The binder covered a surface of RusA, a crossover junction endodeoxyribonuclease from Mitsuokella, where a helix rich in charged side chains lies beside a group of strands. It was a 64-residue minibinder that presented mostly strands of its own.

Target sequence: MTKELFITIPVPITENHAFFYRKGMKILNKRGKEWMKNAEDSMRVAMEEQGWQTVNNEKVIVELWHYWPDKRVRDCSNSLKLLCDSIQNAGIVNNDRWLLCRQQDFSVDRENPRLEMRIRRFNNE

Starting binder: QPEIRKERFEAVDRRGRRVPVSRFTLTYKDGTTRTMDVVKRLVRRDGELHPYYFYTRREERRRQ

The predicted pose of the binder on its target:
């Protein structure tokens, strides 16, 4: 079994662009659903290709490198909830409460905007 | 969790080089299939070479 999982997914969208509100309820819109579906597919493929098994009830570190499509001001933390939900849905962990997300860096890559992740169990540091 | 089928082939990148590609087909219980291609690359990070796997979505087909 691999000790590290490397994943590249589409650059995240913000919660403002992923949700709308109806009758006081926060509802995932089409853009949010499509981003999550694409991200989760990439995660499932990475798990299969690299031999990652679901981690149950143990801390998992998620290191994050953002590559933005332009120089507009963005807050890396605004997409963390959507990201963590996707990580759980793909089965990298059984529950996203165990995720330790760590912002490492950000930069601009106009040709290939993306989020790169390095994922590993906390106790294997 | 979808069923996952994998196949391997070689493709030609933008610079004319032959690169190995893994093509994954994910089939979900609702009959939707999605296909992704994966290319392994080496990138330098923090002074070390690390393998990184690049994922390109190919297509989505919904069962009718």
């Amino acid at each position: 079994m691999t000790k590290e999982l490397f994943i590249t997914i589409p650059v995240p969208i913000t919660e403002n662009h992923a949700f709308f509100y109806r009758k006081g309820m926060k509802i995932l819109n089409k853009r949010g659903k499509e981003w999550m579906k694409n991200a989760e597919d990439s995660m499932r493929v990475a798990m299969e290709e690299q031999g990652w098994q679901t981690v149950n009830n143990e801390k998992v570190i998620v290191e994050l490198w953002h590559y933005w499509p332009d120089k507009r001001v963005r807050d890396c933390s605004n997409s963390l909830k959507l990201l963590c939900d996707s990580i759980q849905n793909a089965g990298i962990v059984n529950n996203d409460r165990w995720l330790l997300c760590r912002q490492q860096d950000f930069s601009v890559d106009r040709e290939n905007p993306r989020l790169e992740m390095r994922i590993r169990r906390f106790n294997n540091e | 969790q979808p069923e996952i089928r994998k196949e391997r082939f070689e493709a030609v990148d933008r610079r004319g080089r032959r690169v190995p590609v893994s093509r994954f087909t994910l089939t979900y219980k609702d009959g939707t299939t999605r296909t992704m291609d994966v290319v392994k690359r080496l990138v330098r990070r923090d002074g070390e070479l690390h393998p990184y796997y690049f994922y390109t979505r190919r297509e989505e087909r919904r069962r009718q």

Nothing here was measured: the structures were predicted, and every outcome was computed from them. Each trial was compared with the working design, the best so far, and swaps were always in the binder.

## Trial 1: Pro2→Ala

Pro2, in the binder's opening loop, rested against target Arg44. Pro2→Ala weakened predicted binding and was dropped. Alanine held no steady contact, suggesting that the proline ring supplied useful surface or stiffness.

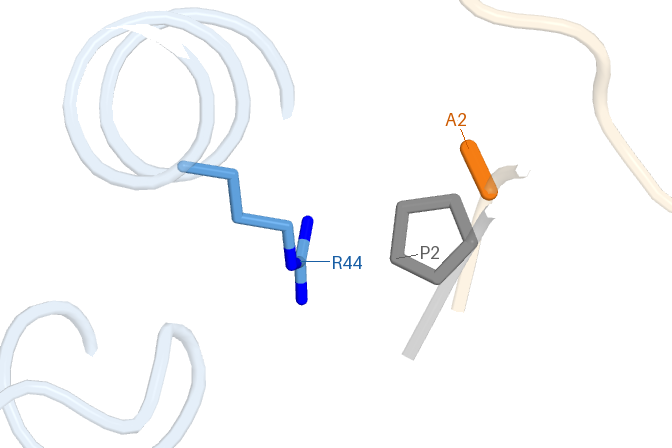
Pro2→Ala near target Arg44, with the old side chain gray, the new one orange and target residues blue. Throughout, dashed lines are the polar contacts of just the one model drawn; the discussion ignores those that don't recur across predictions.

## Trial 2: Lys6→Arg, His50→Met

Lys6, on the first strand, formed a salt bridge with target Glu49, while His50, on the fourth, had no steady partner. Together the swaps improved predicted affinity, and both entered the working design. Arg6 kept the bridge, Met50 reached target Phe6, and binder Arg8 and Ser22 also engaged Glu49. Either the nonpolar contact or the fuller pairing of that acid could have helped.

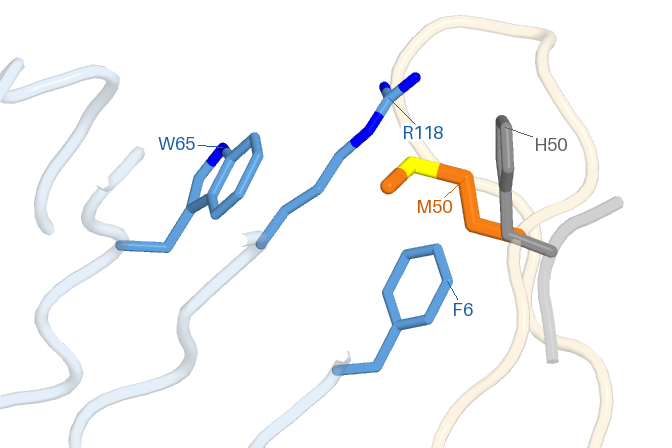
His50→Met with target Phe6, Trp65 and Arg118.

## Trial 3: Phe24→Arg

Phe24, on the second strand, lay across target Val45, Glu48 and Glu49. Calculations indicated that arginine here disfavored complex formation, so phenylalanine stayed. Arg24 still touched Val45 and bridged to Glu49, but binder Arg6 and Arg8 lost their bridges. It probably competed for an acid that was already served.

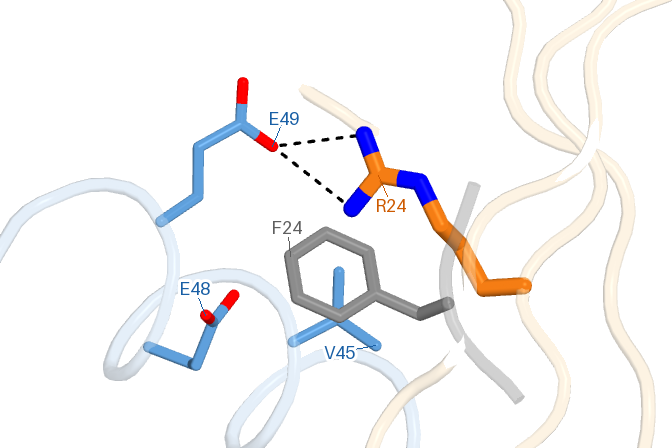
Phe24→Arg with target Val45, Glu48 and Glu49.

## Trial 4: Ile4→Glu, Arg45→Tyr, Pro51→Phe

Ile4 touched target Arg44, and Pro51 touched target Phe6. Arg45, on the third strand, leaned on target Trp65, hydrogen-bonded to Tyr67 and paired with Glu116. The combination was strongly unfavorable for predicted binding and was discarded. The binder could not be placed reliably. Losing the arginine's interactions was a plausible cause, though no swap was isolated.

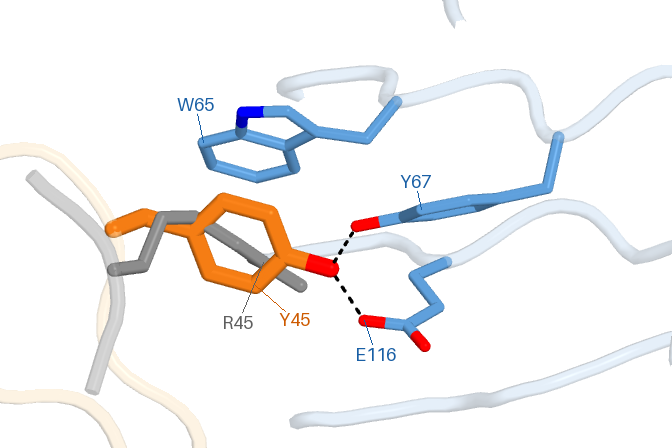
Arg45→Tyr with target Trp65, Tyr67 and Glu116.

## Trial 5: Met36→Phe, Val39→Thr

On the third strand, Met36 met target Asp41 and Ser42, while Val39 had no lasting contact. The computed effect was a loss, and neither swap was kept. Phe36 retained only Asp41, and Thr39 found no partner. A rigid ring may have followed the helix less well, but tryptophan or other side chains remained untested, and Thr39 could equally have been responsible.

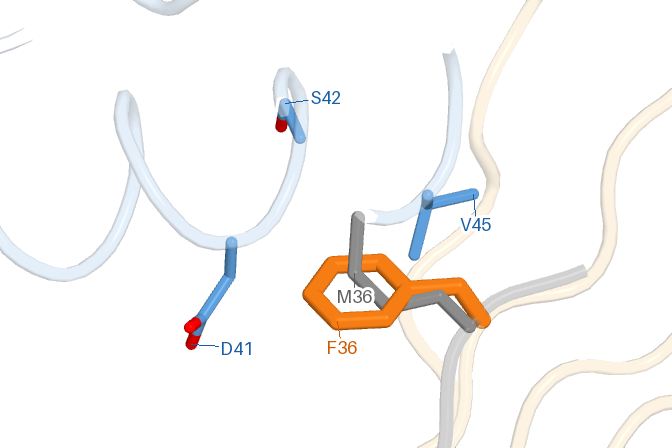
Met36→Phe with target Asp41, Ser42 and Val45.

## Trial 6: Tyr55→Phe

Tyr55, on the fourth strand, sat against target Ala46. When phenylalanine was evaluated, the predicted call was neutral, and tyrosine stayed. The ring now touched target Thr8 and Val45. The hydroxyl apparently contributed little.

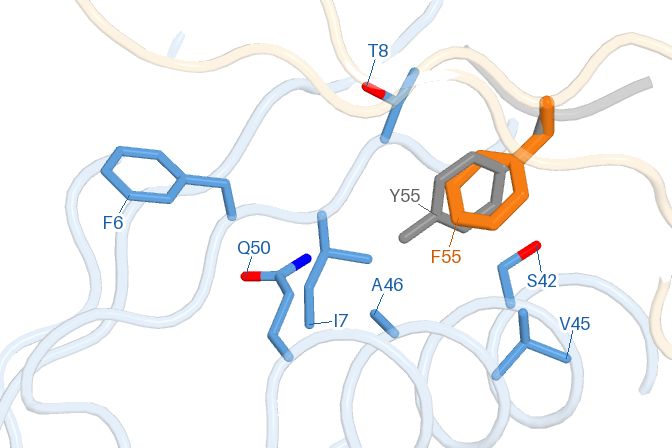
Tyr55→Phe amid target Thr8, Val45, Ala46 and their neighbors.

## Trial 7: Arg6→Gly, Phe24→Met, Met36→Trp

Arg6 paired with target Glu49, Phe24 covered target Val45, Glu48 and Glu49, and Met36 met target Asp41 and Ser42. These swaps left predicted binding about the same and were not adopted. Gly6 lost the bridge, while Met24 kept Val45 and Glu48. Trp36 lay against target Asn38 and hydrogen-bonded to Asp41. Gains may have offset losses, but position 36 evidently could accommodate a ring.

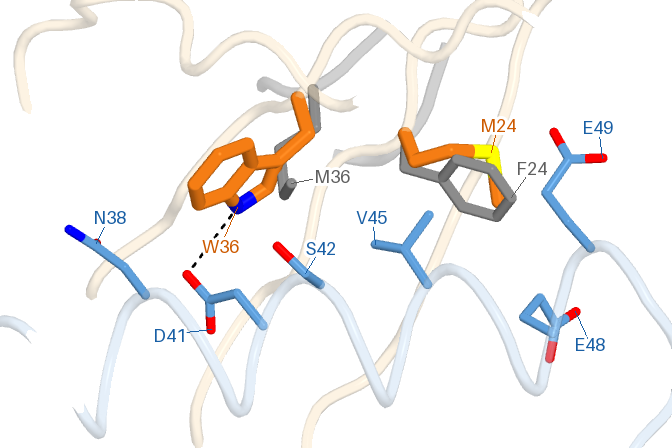
Met36→Trp and Phe24→Met along the target helix from Asn38 to Glu49.

## Trial 8: Arg8→Tyr, Phe24→Met, Arg34→Tyr

Arg8 bridged to target Glu49, which Phe24 touched along with Val45 and Glu48. Arg34 bonded to target Asn38 and Asp41, close to the like charge of Lys37. With these swaps, modelled affinity was compromised, so they were dropped. Tyr8 only grazed Glu49, Met24 no longer reached it, and Tyr34 simply rested on Lys37. The lost salt bridges probably outweighed any relief from repulsion.

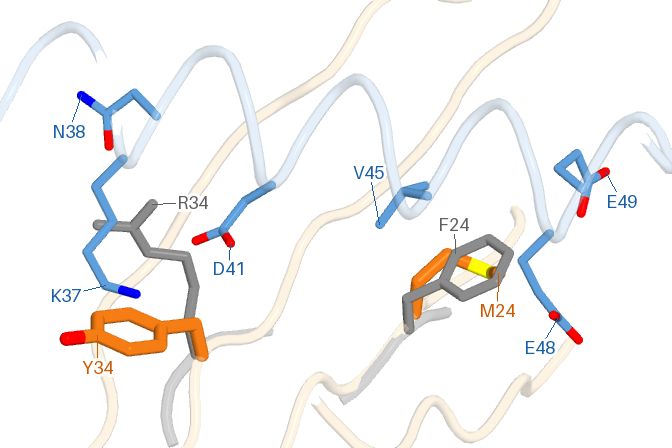
Phe24→Met and Arg34→Tyr along the target helix from Lys37 to Glu49.

## Trial 9: Tyr52→Arg

Tyr52, on the fourth strand, contacted target Thr8 and Glu116. Calculations indicated that arginine was neutral toward complex formation, and the working design stood. Arg52 formed a salt bridge with Glu116 but approached target Arg114, so attraction and repulsion may have cancelled.

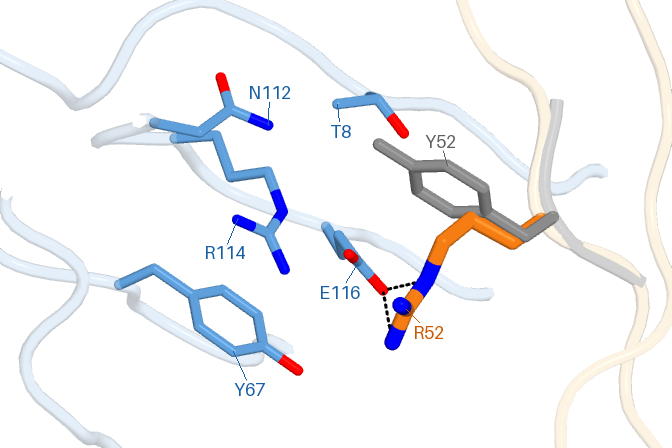
Tyr52→Arg near target Thr8, Arg114 and Glu116.

## Trial 10: Leu26→Tyr, Arg57→Ser

Leu26, on the second strand, nestled against target Asp41 and Val45, and Arg57 hydrogen-bonded to target Asn38. The pair was highly unfavorable for predicted binding and was rejected. No dependable arrangement of the complex emerged. Tyrosine may have crowded the helix, and serine was probably too short to replace arginine.

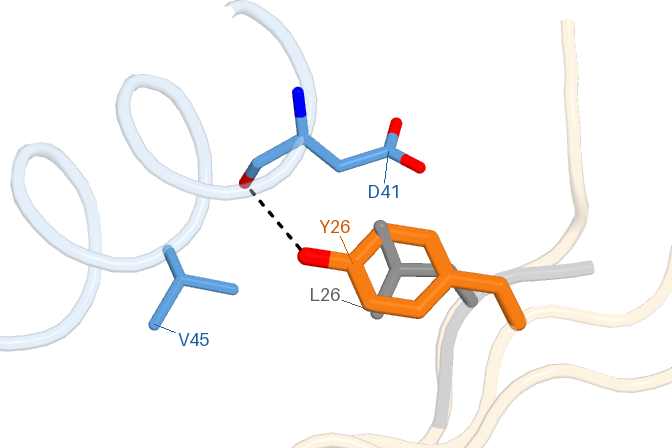
Leu26→Tyr with target Asp41 and Val45.

## Trial 11: Gln1→Tyr, Arg6→Asn, Val38→Ile

Gln1 brushed target Arg44, Arg6 bridged to target Glu49, and Val38 lightly touched target Val45 and Glu49. The computed result was a large loss, and none was kept. Tyr1 settled against Arg44 and Ile38 against Val45, while Asn6 scarcely reached Glu49. These contacts did not explain so large a drop, since trial 7 had lost the same bridge without net cost.

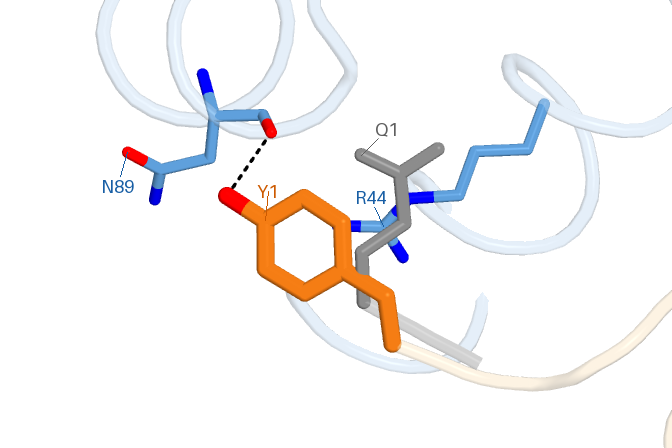
Gln1→Tyr with target Arg44 and Asn89.

## Trial 12: Ser22→Arg, Arg45→Pro, Tyr53→Arg

Ser22 hydrogen-bonded to target Glu49, Arg45 held target Trp65, Tyr67 and Glu116, and Tyr53 lay among target Phe6, Glu49 and Gln50. On evaluation, the predicted call was strongly unfavorable, and the set was discarded. The complex could not be modelled with confidence. Proline removed the arginine side chain and may have distorted its strand, though the other swaps could also have contributed.

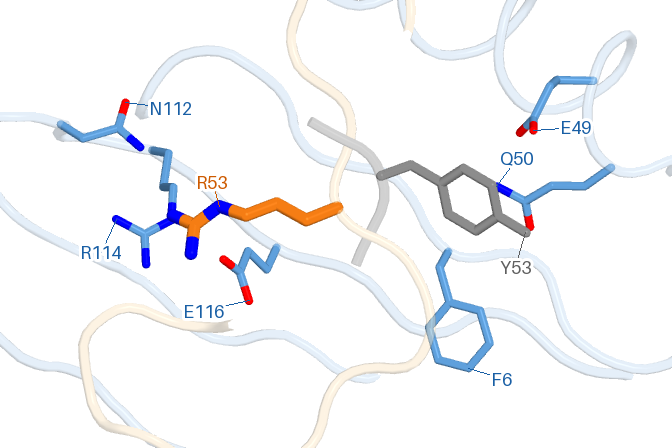
Tyr53→Arg with target residues including Phe6, Glu49 and Gln50.

## Trial 13: Ser22→Asn, Arg57→Lys, Glu60→Asp

Ser22 bonded to target Glu49, Arg57 to target Asn38, and Glu60, in the closing loop, to target Lys37. The swaps weakened predicted binding and were dropped. Asn22 kept its hydrogen bond, but Lys57 hardly met Asn38, Asp60 lost its partner, and binder Arg6 and Arg8 released Glu49. Preserving charge apparently did not preserve reach or geometry.

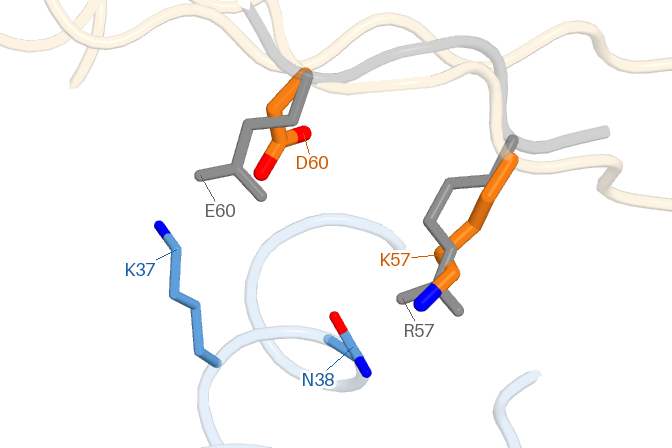
Arg57→Lys and Glu60→Asp with target Lys37 and Asn38.

## Trial 14: Tyr55→Ser

Tyr55 still rested against target Ala46. Introduced into the binder, serine improved modelled affinity and joined the working design. It made no steady contact, so the contacts offered no direct explanation. Since phenylalanine had changed little, removing the ring may have relieved crowding.

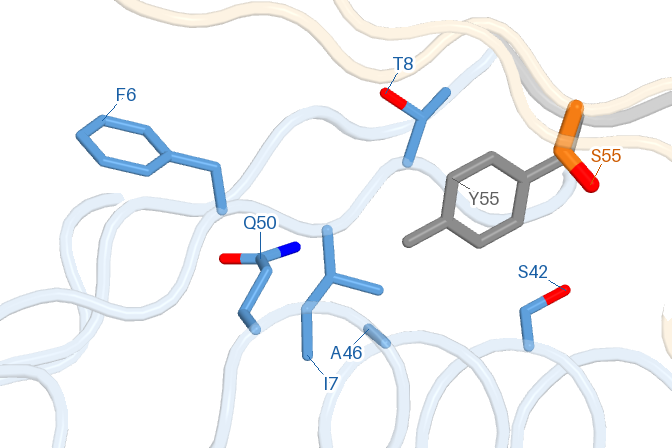
Tyr55→Ser amid target Thr8, Ser42, Ala46 and their neighbors.

## Trial 15: Arg45→Ala

Binder Arg45 lay against target Trp65 and paired with Glu116. Calculations indicated that alanine strongly disfavored complex formation, so arginine stayed. Ala45 held nothing, and binder Tyr52 and Tyr53 lost contact with target Glu116 and Phe6, respectively. This lone swap implicated Arg45 as an anchor, consistent with trials 4 and 12.

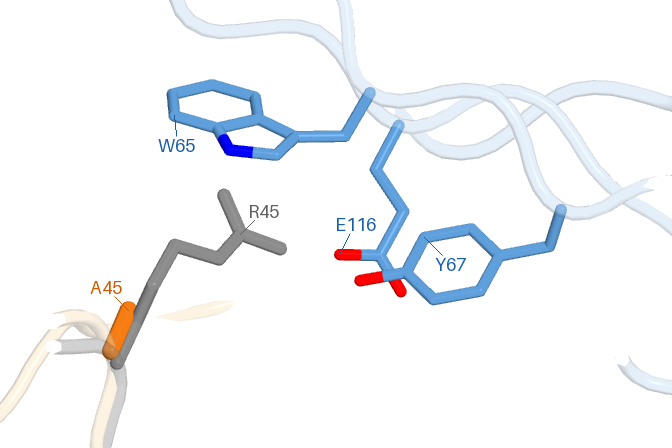
Arg45→Ala with target Trp65, Tyr67 and Glu116.

## Trial 16: Tyr52→Arg

With Ser55 in place, Tyr52 hydrogen-bonded to target Thr8 and touched Glu116. Arginine was again neutral for predicted binding and was not adopted. It traded the hydrogen bond for a salt bridge to Glu116 near target Arg114, apparently an even exchange.

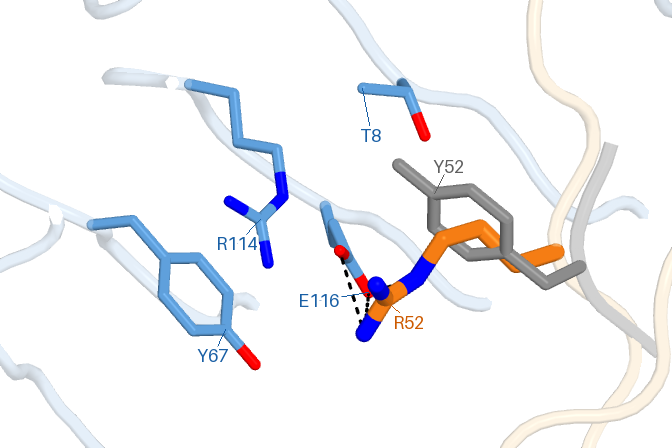
Tyr52→Arg with target Thr8, Tyr67, Arg114 and Glu116.

## Trial 17: Ile4→Leu, Tyr52→Arg, Phe54→Thr

Ile4 touched target Arg44, Tyr52 met target Thr8 and Glu116, and Phe54 had no steady partner. The computed result was a gain, and all three entered the working design. Leu4 spanned target Arg44 and Glu48, Arg52 bridged to Glu116, and Thr54 grazed Thr8. Binder Tyr53 gained a backbone hydrogen bond to Thr8, and binder Glu48 paired with target Arg118. Because Arg52 alone had been neutral, the benefit probably required at least one companion swap.

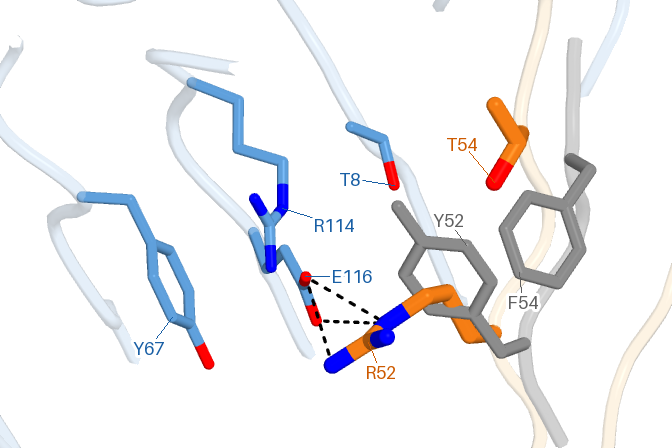
Tyr52→Arg and Phe54→Thr with target Thr8, Tyr67, Arg114 and Glu116.

## Trial 18: Glu10→Pro, Arg52→Gln, Ser55→Tyr

Glu10 had no lasting contact, Arg52 paired with target Glu116, and Ser55 skimmed target Ser42 and Val45. The predicted call on this set was unfavorable, and it was dropped. Pro10 found no partner, Gln52 reduced the bridge to a hydrogen bond, and Tyr55 pressed against target Thr8 and Val45. Restoring that ring may have undone the gain of trial 14, although its effect was not isolated.

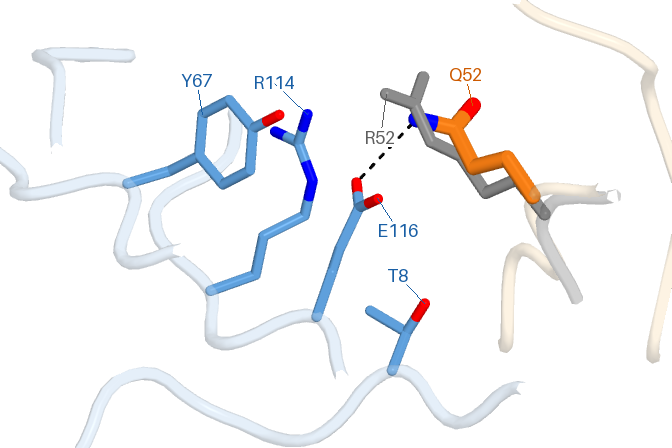
Arg52→Gln with target Thr8, Tyr67, Arg114 and Glu116.

## Trial 19: Leu26→His

Leu26 sat against target Asp41 and Val45. Histidine greatly weakened predicted binding, and leucine stayed. His26 kept Asp41 but lost Val45, while binder Pro2 and Leu4 came away from target Arg44. A polar ring probably suited this nonpolar spot poorly, as tyrosine may have in trial 10.

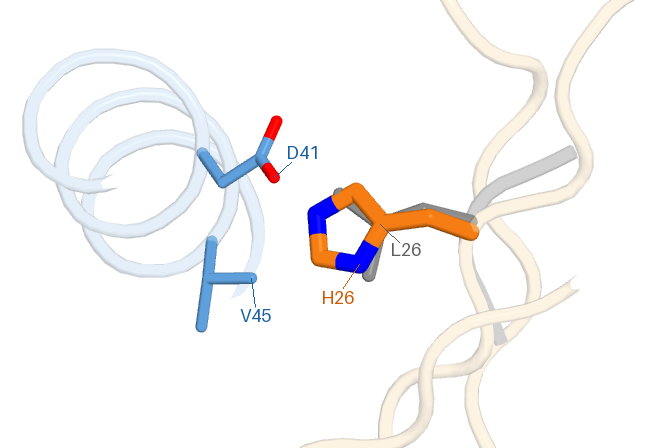
Leu26→His with target Asp41 and Val45.

## What the target favored

The best design came from trial 17 and carried Ile4→Leu, Lys6→Arg, His50→Met, Tyr52→Arg, Phe54→Thr and Tyr55→Ser. Its predicted binding was far better than the starting binder's, with a confidently modelled interface.

Final binder: QPELRRERFEAVDRRGRRVPVSRFTLTYKDGTTRTMDVVKRLVRRDGELMPRYTSTRREERRRQ

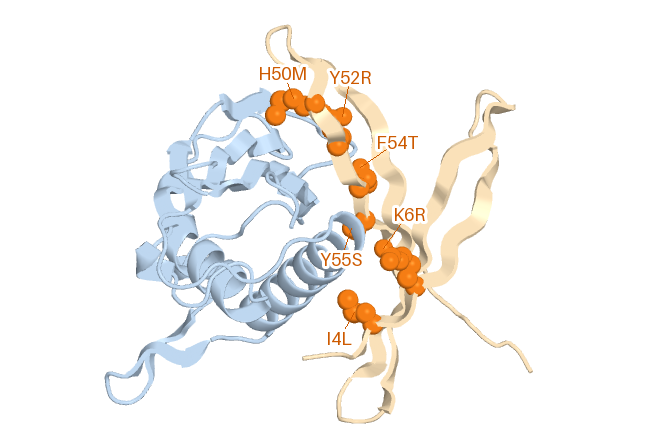
The final complex, with the target pale blue, the binder pale orange and side chains differing from the start as orange spheres.

The predictions most clearly favored arginine at binder position 45, against target Trp65, Tyr67 and Glu116, and leucine at 26, over target Val45. Along the helix, they favored nonpolar cover from binder Pro2 and Phe24, with Leu4 and Met36 alongside. Polar partners surrounded that cover: binder Arg6, Arg8 and Ser22 for target Glu49, and binder Arg34 for target Asn38 and Asp41, although these were varied only in combinations.

Against the target's strands, the best model used binder Met50, Pro51 and Tyr53 for contact, with Glu48 and Arg52 meeting opposite charges. Position 52 accepted tyrosine or arginine, and position 55 did better with small serine than with a ring. The predictions argued against removing Arg45, placing a polar ring at 26, adding a competing arginine at 24, or assuming that side chains of the same charge were interchangeable.